Designing a minibinder for a methionine synthase activation region

The target was the activation region of vitamin B12 dependent methionine synthase from Eubacteriales.

Target sequence: MLLPQIPVTISKDKVFLYLGINDQGKVNSEMLEQIQQVIQAGRVLLSPTGILNQVPLRFHEKSIFISHDIKLRMKNSFLKNCTTASVVAVTVGETIDKEVAKLFEKGEATSGIILDAVGTVAVEEAADQVVRMLSQQMRLKGLFATPRLGPGYQGMPIECLPEVLYLAGGGKIKITTNEYYQMIPAKSLCFILGWSSQPSKYHKKCDFCHKTDCQYRS

Starting binder: MDIKEFLKEMFQDLFKMAIEYEEIKKELGGKDKELLKKLLKELVEQFQEFRSLESFFQYEYFFSFF

Computed backbone of the complex, before any changes:
Amino acid sequence: MLLPQIPVTISKDKVFLYLGINDQGKVNSEMLEQIQQVIQAGRVLLSPTGILNQVPLRFHEKSIFISHDIKLRMKNSFLKNCTTASVVAVTVGETIDKEVAKLFEKGEATSGIILDAVGTVAVEEAADQVVRMLSQQMRLKGLFATPRLGPGYQGMPIECLPEVLYLAGGGKIKITTNEYYQMIPAKSLCFILGWSSQPSKYHKKCDFCHKTDCQYRS
Amino acid sequence: MDIKEFLKEMFQDLFKMAIEYEEIKKELGGKDKELLKKLLKELVEQFQEFRSLESFFQYEYFFSFF
């Protein structure tokens, strides 16, 4: 299913946090104005697009197969209680990547770094919007999402990236990978959502992290 | 240091380096173009290294951030 225009709002606070600015009162007004100007300029460079496919989960022995090529072990997977999965790819497009490179070429390195942060915040918001949309649709069927499961995370090797991206249909929205497992455009994500008849236990654990004594904080 | 904090620090260090580069560029006022090219090359190389590491650990980094 193609998502040609994902609604994305760029949070200024998230851009500041990503840059290491936790207290805006400690930053001079010239820098704050520059960051805000780059955020505004960055908005017109974004092309938030997504694609997803629903995939069956096949269970064989102690393994879960998302496809013939992606195998996960049952004990190490969020997917063990899931009936189906969504494979998702999102991007904000290549234009922002090209503009970051141009800013460095001009010696406007500070604006280049700020703009790169805008791209990161934008692609995360795009992924969150897709998850919210799918979760709303699946709740009508009595289904709950797992945490996002991506290549390089919790039992899925980074080497799975090309296959996960292929299953999502990422090539249709011009997302590719290179030999170093980098996605192109750079501000792209791909991941799997499992669908279960029960709420995810991992979401409940993360909800308790606001108590500030998460044993896995490091 | 875990990988999430390492990537955050690396990106934040890039931001500081970019600010310092532009201050030097302003102070030189178009003089010593070879020094400026060298400093910019070093900054771009570190940015590319960050981008490569960010891509490799992207999903773990993003989950912890939000």

All structures and binding effects were computed rather than measured, and could be mistaken.

1. Giving the binder leucine in place of Ile19, isoleucine in place of Glu22, proline in place of Tyr61 and histidine in place of Phe66 was predicted to be very detrimental to binding relative to the starting design. Position 22 lost its hydrogen bonds to target Ala109 and Thr110, His66 found no lasting partner, and the binder shifted. Proline may also have strained the second helix.

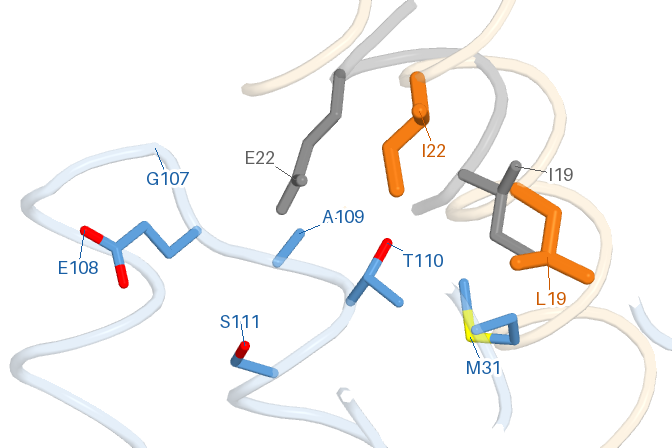
Isoleucine in place of Glu22 and leucine in place of Ile19 near target Met31, Ala109 and Thr110, with old side chains gray, new ones orange and target residues blue. In every panel, a dashed line is a polar contact in that particular model; the discussion ignores those that don't recur across predictions.

2. Benchmarked against the running best, still the starting design, the variant with lysine in place of Phe56 and arginine in place of Phe62 ranked higher for predicted binding. Lys56 only grazed target Ile158, while Arg62 kept the contacts with target Thr120 and Glu124. A positive charge plausibly suited that glutamate, despite target Lys187 nearby, though neither mutation was tested alone. Both were carried forward.

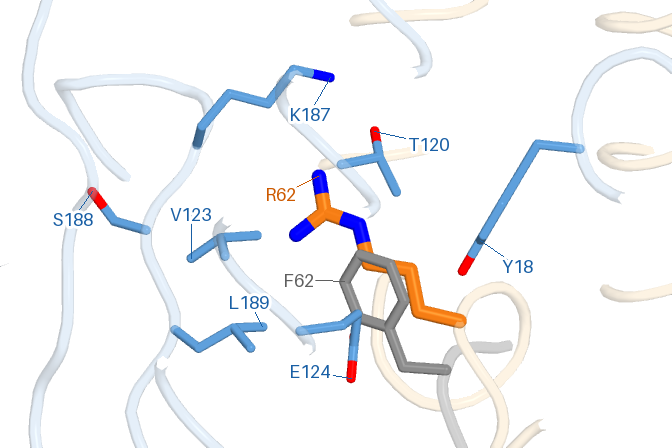
Arginine in place of Phe62 near target Thr120, Glu124 and Lys187.

3. With aspartate in place of Glu5, valine in place of Ala18, arginine in place of Glu22 and methionine in place of Phe63, the complex was expected to be less stable. Arg22 formed a salt bridge with target Glu30 but gave up the hydrogen bonds to target Ala109 and Thr110, perhaps a poor trade. The mutations were dropped.

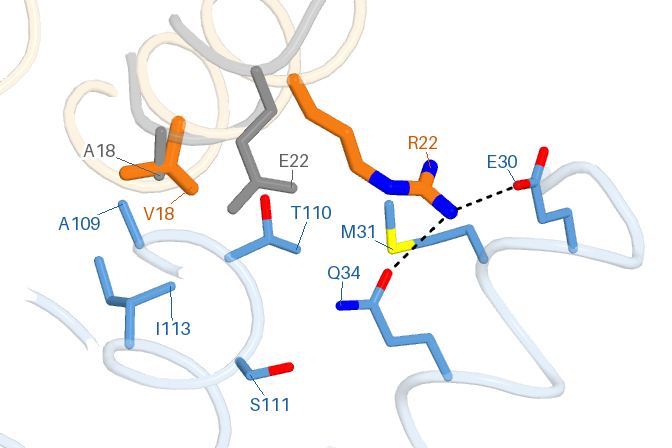
Arginine in place of Glu22 and valine in place of Ala18 near target Glu30, Ala109 and Thr110.

4. Isoleucine in place of Lys25, asparagine in place of Tyr59, glutamate in place of Tyr61 and phenylalanine in place of Arg62 were together predicted to be neutral for binding. The binder shifted, with Asn59 retaining a hydrogen bond to the backbone of target Cys190 and Glu61 bonding to that of target Arg148. Contacts lost along the binder's first helix may have offset the gains, and the running best stood.

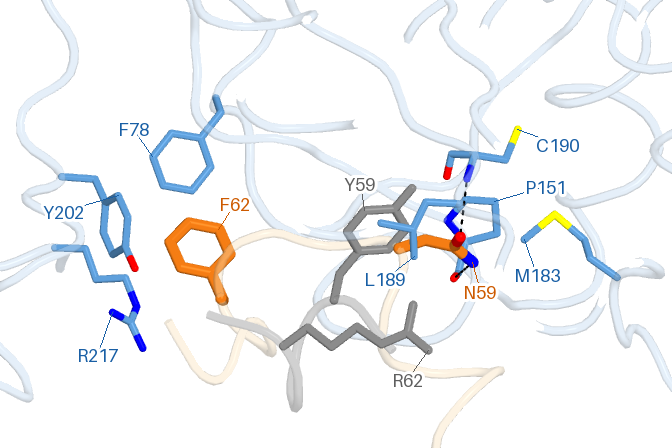
Asparagine in place of Tyr59 and phenylalanine in place of Arg62 near target Phe78, Cys190 and Tyr202, with the old binder overlaid on the new pose.

5. Against the running best, the variant with glutamine in place of Phe63 ranked higher for predicted binding. The ring had only brushed target Tyr18, whereas the amide hydrogen-bonded to target Glu124. An underused hydrophobic group had apparently become a useful polar one, and the mutation was kept.

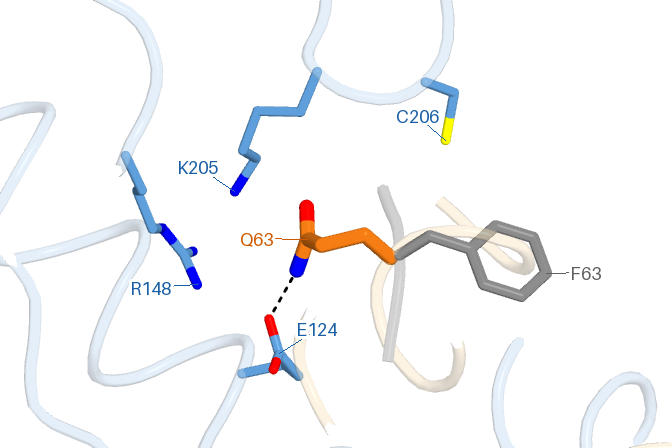
Glutamine in place of Phe63 near target Glu124 and Arg148.

6. Once the binder acquired tyrosine in place of Phe11 and histidine in place of Tyr59, the modelled complex was about as stable as before. Tyr11 added hydrogen bonds to target Asp116 and nearby backbone, and His59 preserved the bond to target Cys190. The cost of stripping water from a hydroxyl may have cancelled the gain. Neither mutation was kept at this step.

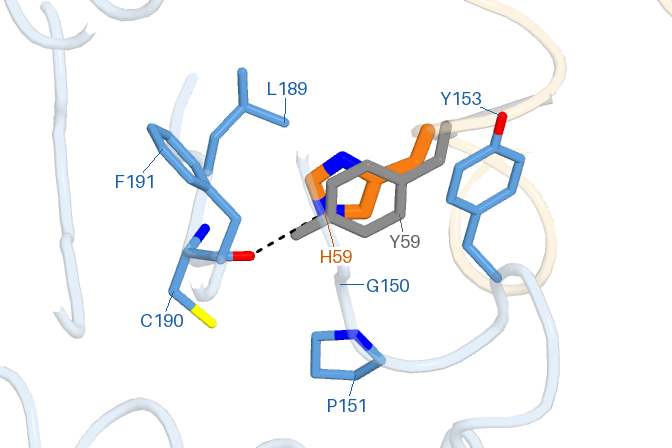
Histidine in place of Tyr59 near target Gly150, Tyr153 and Cys190.

7. Tyrosine in place of Phe11 with serine in place of Lys25 was predicted to be strongly detrimental, and the pair was discarded. The short serine lost the lysine's hydrogen bond to the backbone of target Lys106. That hardly explained so large a fall, since Tyr11 and a disengaged position 25 had each appeared in neutral variants.

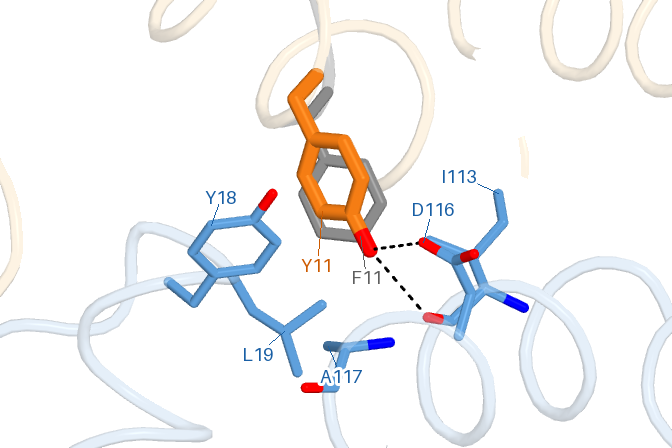
Tyrosine in place of Phe11 near target Tyr18, Ile113 and Asp116.

8. The variant with leucine in place of Gln12, histidine in place of Phe15, arginine in place of Glu22 and lysine in place of Leu43 ranked far below the running best for predicted binding. It docked differently, with position 15 leaving target Leu19, Ile113 and Ile114, and position 43 leaving target Phe104. Polar side chains probably suited these hydrophobic surfaces poorly, and the hydrogen bonds of binder Glu22 were gone again.

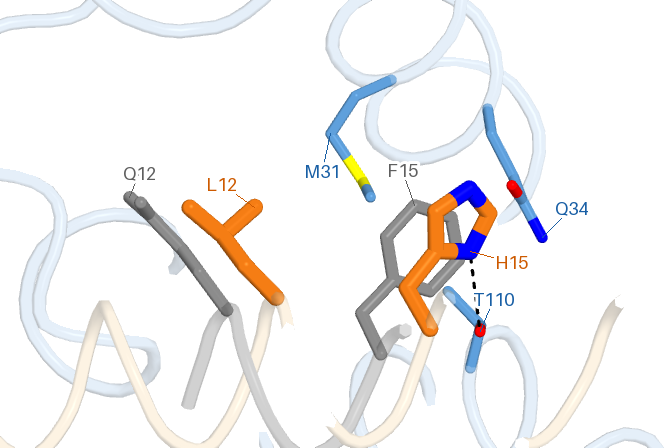
Histidine in place of Phe15 and leucine in place of Gln12 near target Met31 and Thr110, with the old binder overlaid on the new pose.

9. With leucine in place of Phe15, tyrosine in place of Phe50, histidine in place of Tyr59 and leucine in place of Phe65, the complex was expected to be more stable. The leucines touched less of the target, but binder Tyr50 and Glu54 gained hydrogen bonds to target Tyr18, and binder Arg62 formed a salt bridge with target Glu124. His59 still held the backbone of target Cys190. The polar gains may have outweighed the lost packing, although no single mutation could be credited. All four were carried forward.

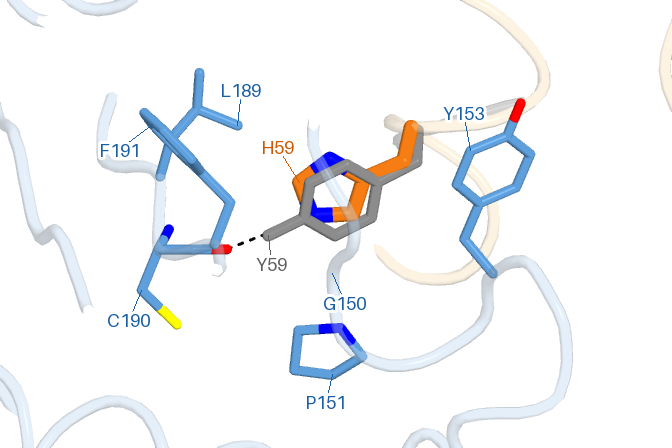
Histidine in place of Tyr59 near target Pro151, Tyr153 and Cys190.

10. Threonine in place of Lys56 was predicted to be neutral relative to the running best and was not adopted. Both side chains merely skimmed target Gly152 and Ile158, suggesting little was at stake there.

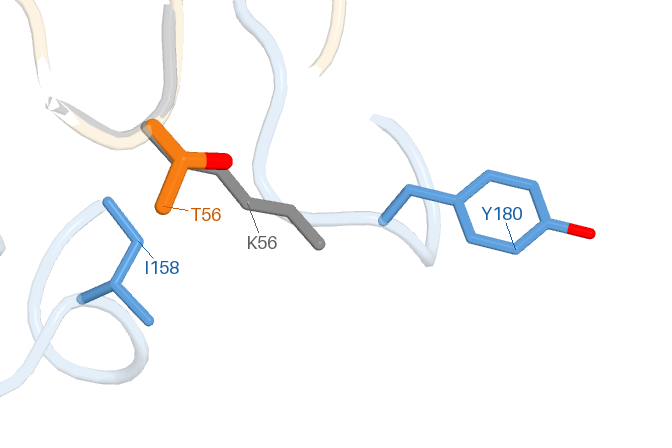
Threonine in place of Lys56 near target Ile158 and Tyr180.

11. Benchmarked against the running best, the variant with isoleucine in place of Tyr21 and tryptophan in place of Gln63 ranked lower for predicted binding. Ile21 no longer reached target Gly107. Gln63 had by now been hydrogen-bonding to target Tyr153, and tryptophan exchanged this for contacts with target Pro147 and Phe208, which apparently did not repay the losses.

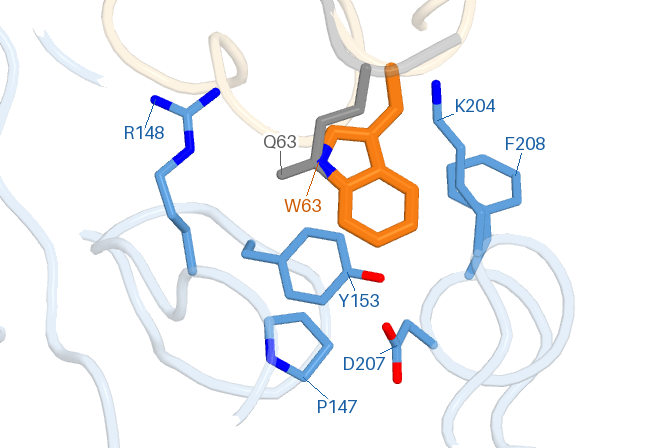
Tryptophan in place of Gln63 near target Pro147, Tyr153 and Phe208.

12. With asparagine in place of Gln63, the modelled complex remained about as stable. The shorter amide still bonded to target Tyr153, suggesting that the polar group mattered more than its reach. Glutamine stayed.

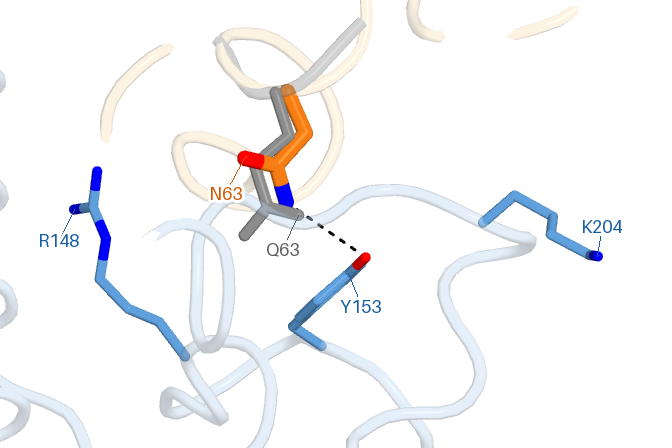
Asparagine in place of Gln63 near target Tyr153.

13. Leucine in place of Lys56 was computed to be neutral for binding. It rested more fully against target Ile158, to no evident benefit, which again pointed to a tolerant position. Lysine stayed.

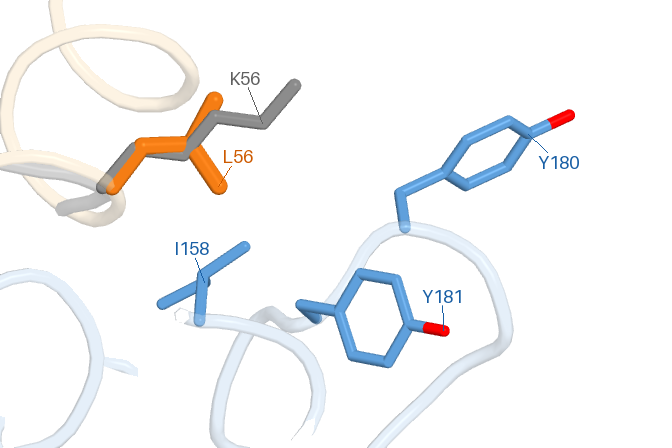
Leucine in place of Lys56 near target Ile158.

14. The variant with glutamate in place of both His59 and Arg62 ranked far below the running best for predicted binding. The hydrogen bond to target Cys190 and the salt bridge to target Glu124 vanished, and the binder shifted. Binder Glu59 lay near that same target glutamate, so repulsion probably contributed.

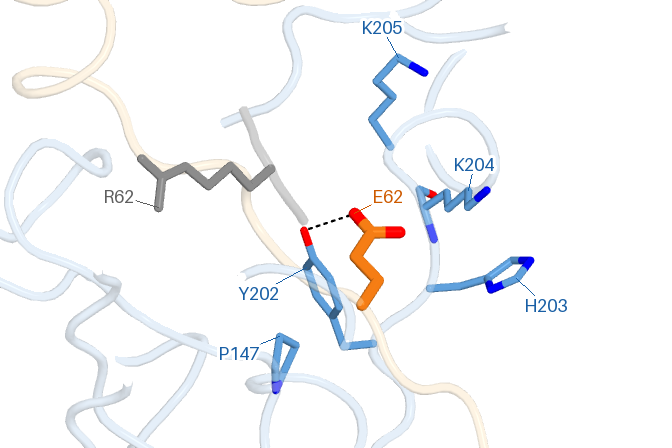
Glutamate in place of Arg62 near target Tyr202 and Lys204, with the old binder overlaid on the new pose.

15. Given phenylalanine in place of Glu22, the complex was expected to be far less stable, and the mutation was rejected. Glutamate had bonded to the backbone of target Ala109 and Thr110 and to the threonine's hydroxyl, whereas the ring hardly met Thr110. These residues began a target helix, where exposed backbone NH groups typically welcome a carboxylate, so Glu22 probably served as a helix cap.

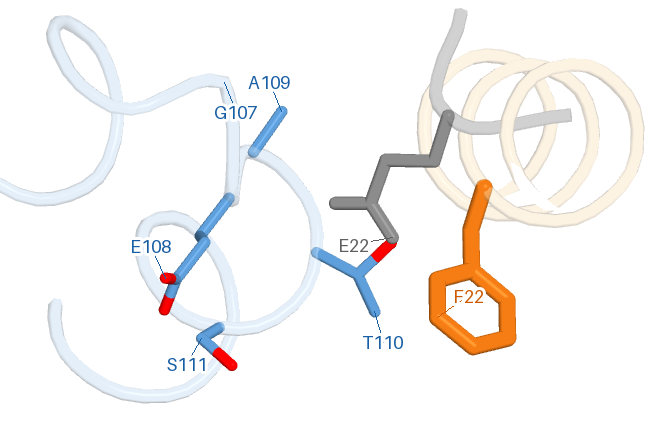
Phenylalanine in place of Glu22 near target Ala109 and Thr110.

16. Isoleucine in place of Phe11, glutamate in place of Tyr21, aspartate in place of Glu54 and lysine in place of Phe66 were predicted to be severely detrimental together. Binder Phe11, Glu54 and Phe66 had all engaged target Tyr18, but the variant could not be placed reliably, so no new contacts could explain the result.

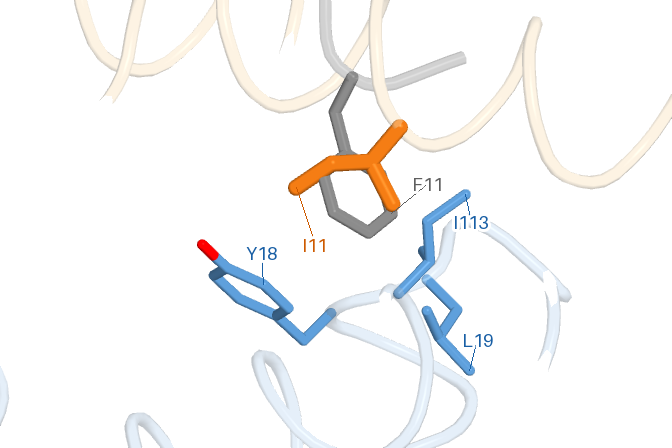
Isoleucine in place of Phe11 with target Tyr18, Leu19 and Ile113.

The best design overall combined the mutations of steps 2, 5 and 9, and ranked far above the start for predicted binding.

Final binder: MDIKEFLKEMFQDLLKMAIEYEEIKKELGGKDKELLKKLLKELVEQFQEYRSLESKFQHEYRQSLF

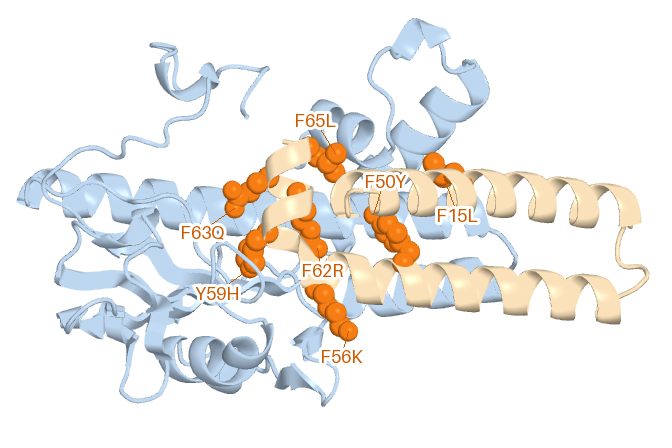
The final complex, with the target pale blue, the binder pale orange and side chains that differ from the start as orange spheres.

The predictions most clearly favored glutamate at binder position 22, facing target Ala109 and Thr110; every variant that replaced it fared worse. The favored design also kept hydrophobic side chains at 11 and 15 against target Ile113, and at 40, 43, 44 and 47 around target Phe104, though none was tested alone.

Further along the second helix, the predictions favored matched polar groups. An amide at 63, near target Glu124 and Tyr153, had direct support. Combined mutations pointed to tyrosine at 50 for target Tyr18, a hydrogen-bonding side chain at 59 for target Cys190, and arginine at 62 for target Glu124. Position 56 tolerated variety. The choices to avoid, mostly judged in combination, were hydrophobic or positive residues at 22, polar residues at 15 and 43, paired acids at 59 and 62, proline at 61 and bulky hydrophobic groups at 63.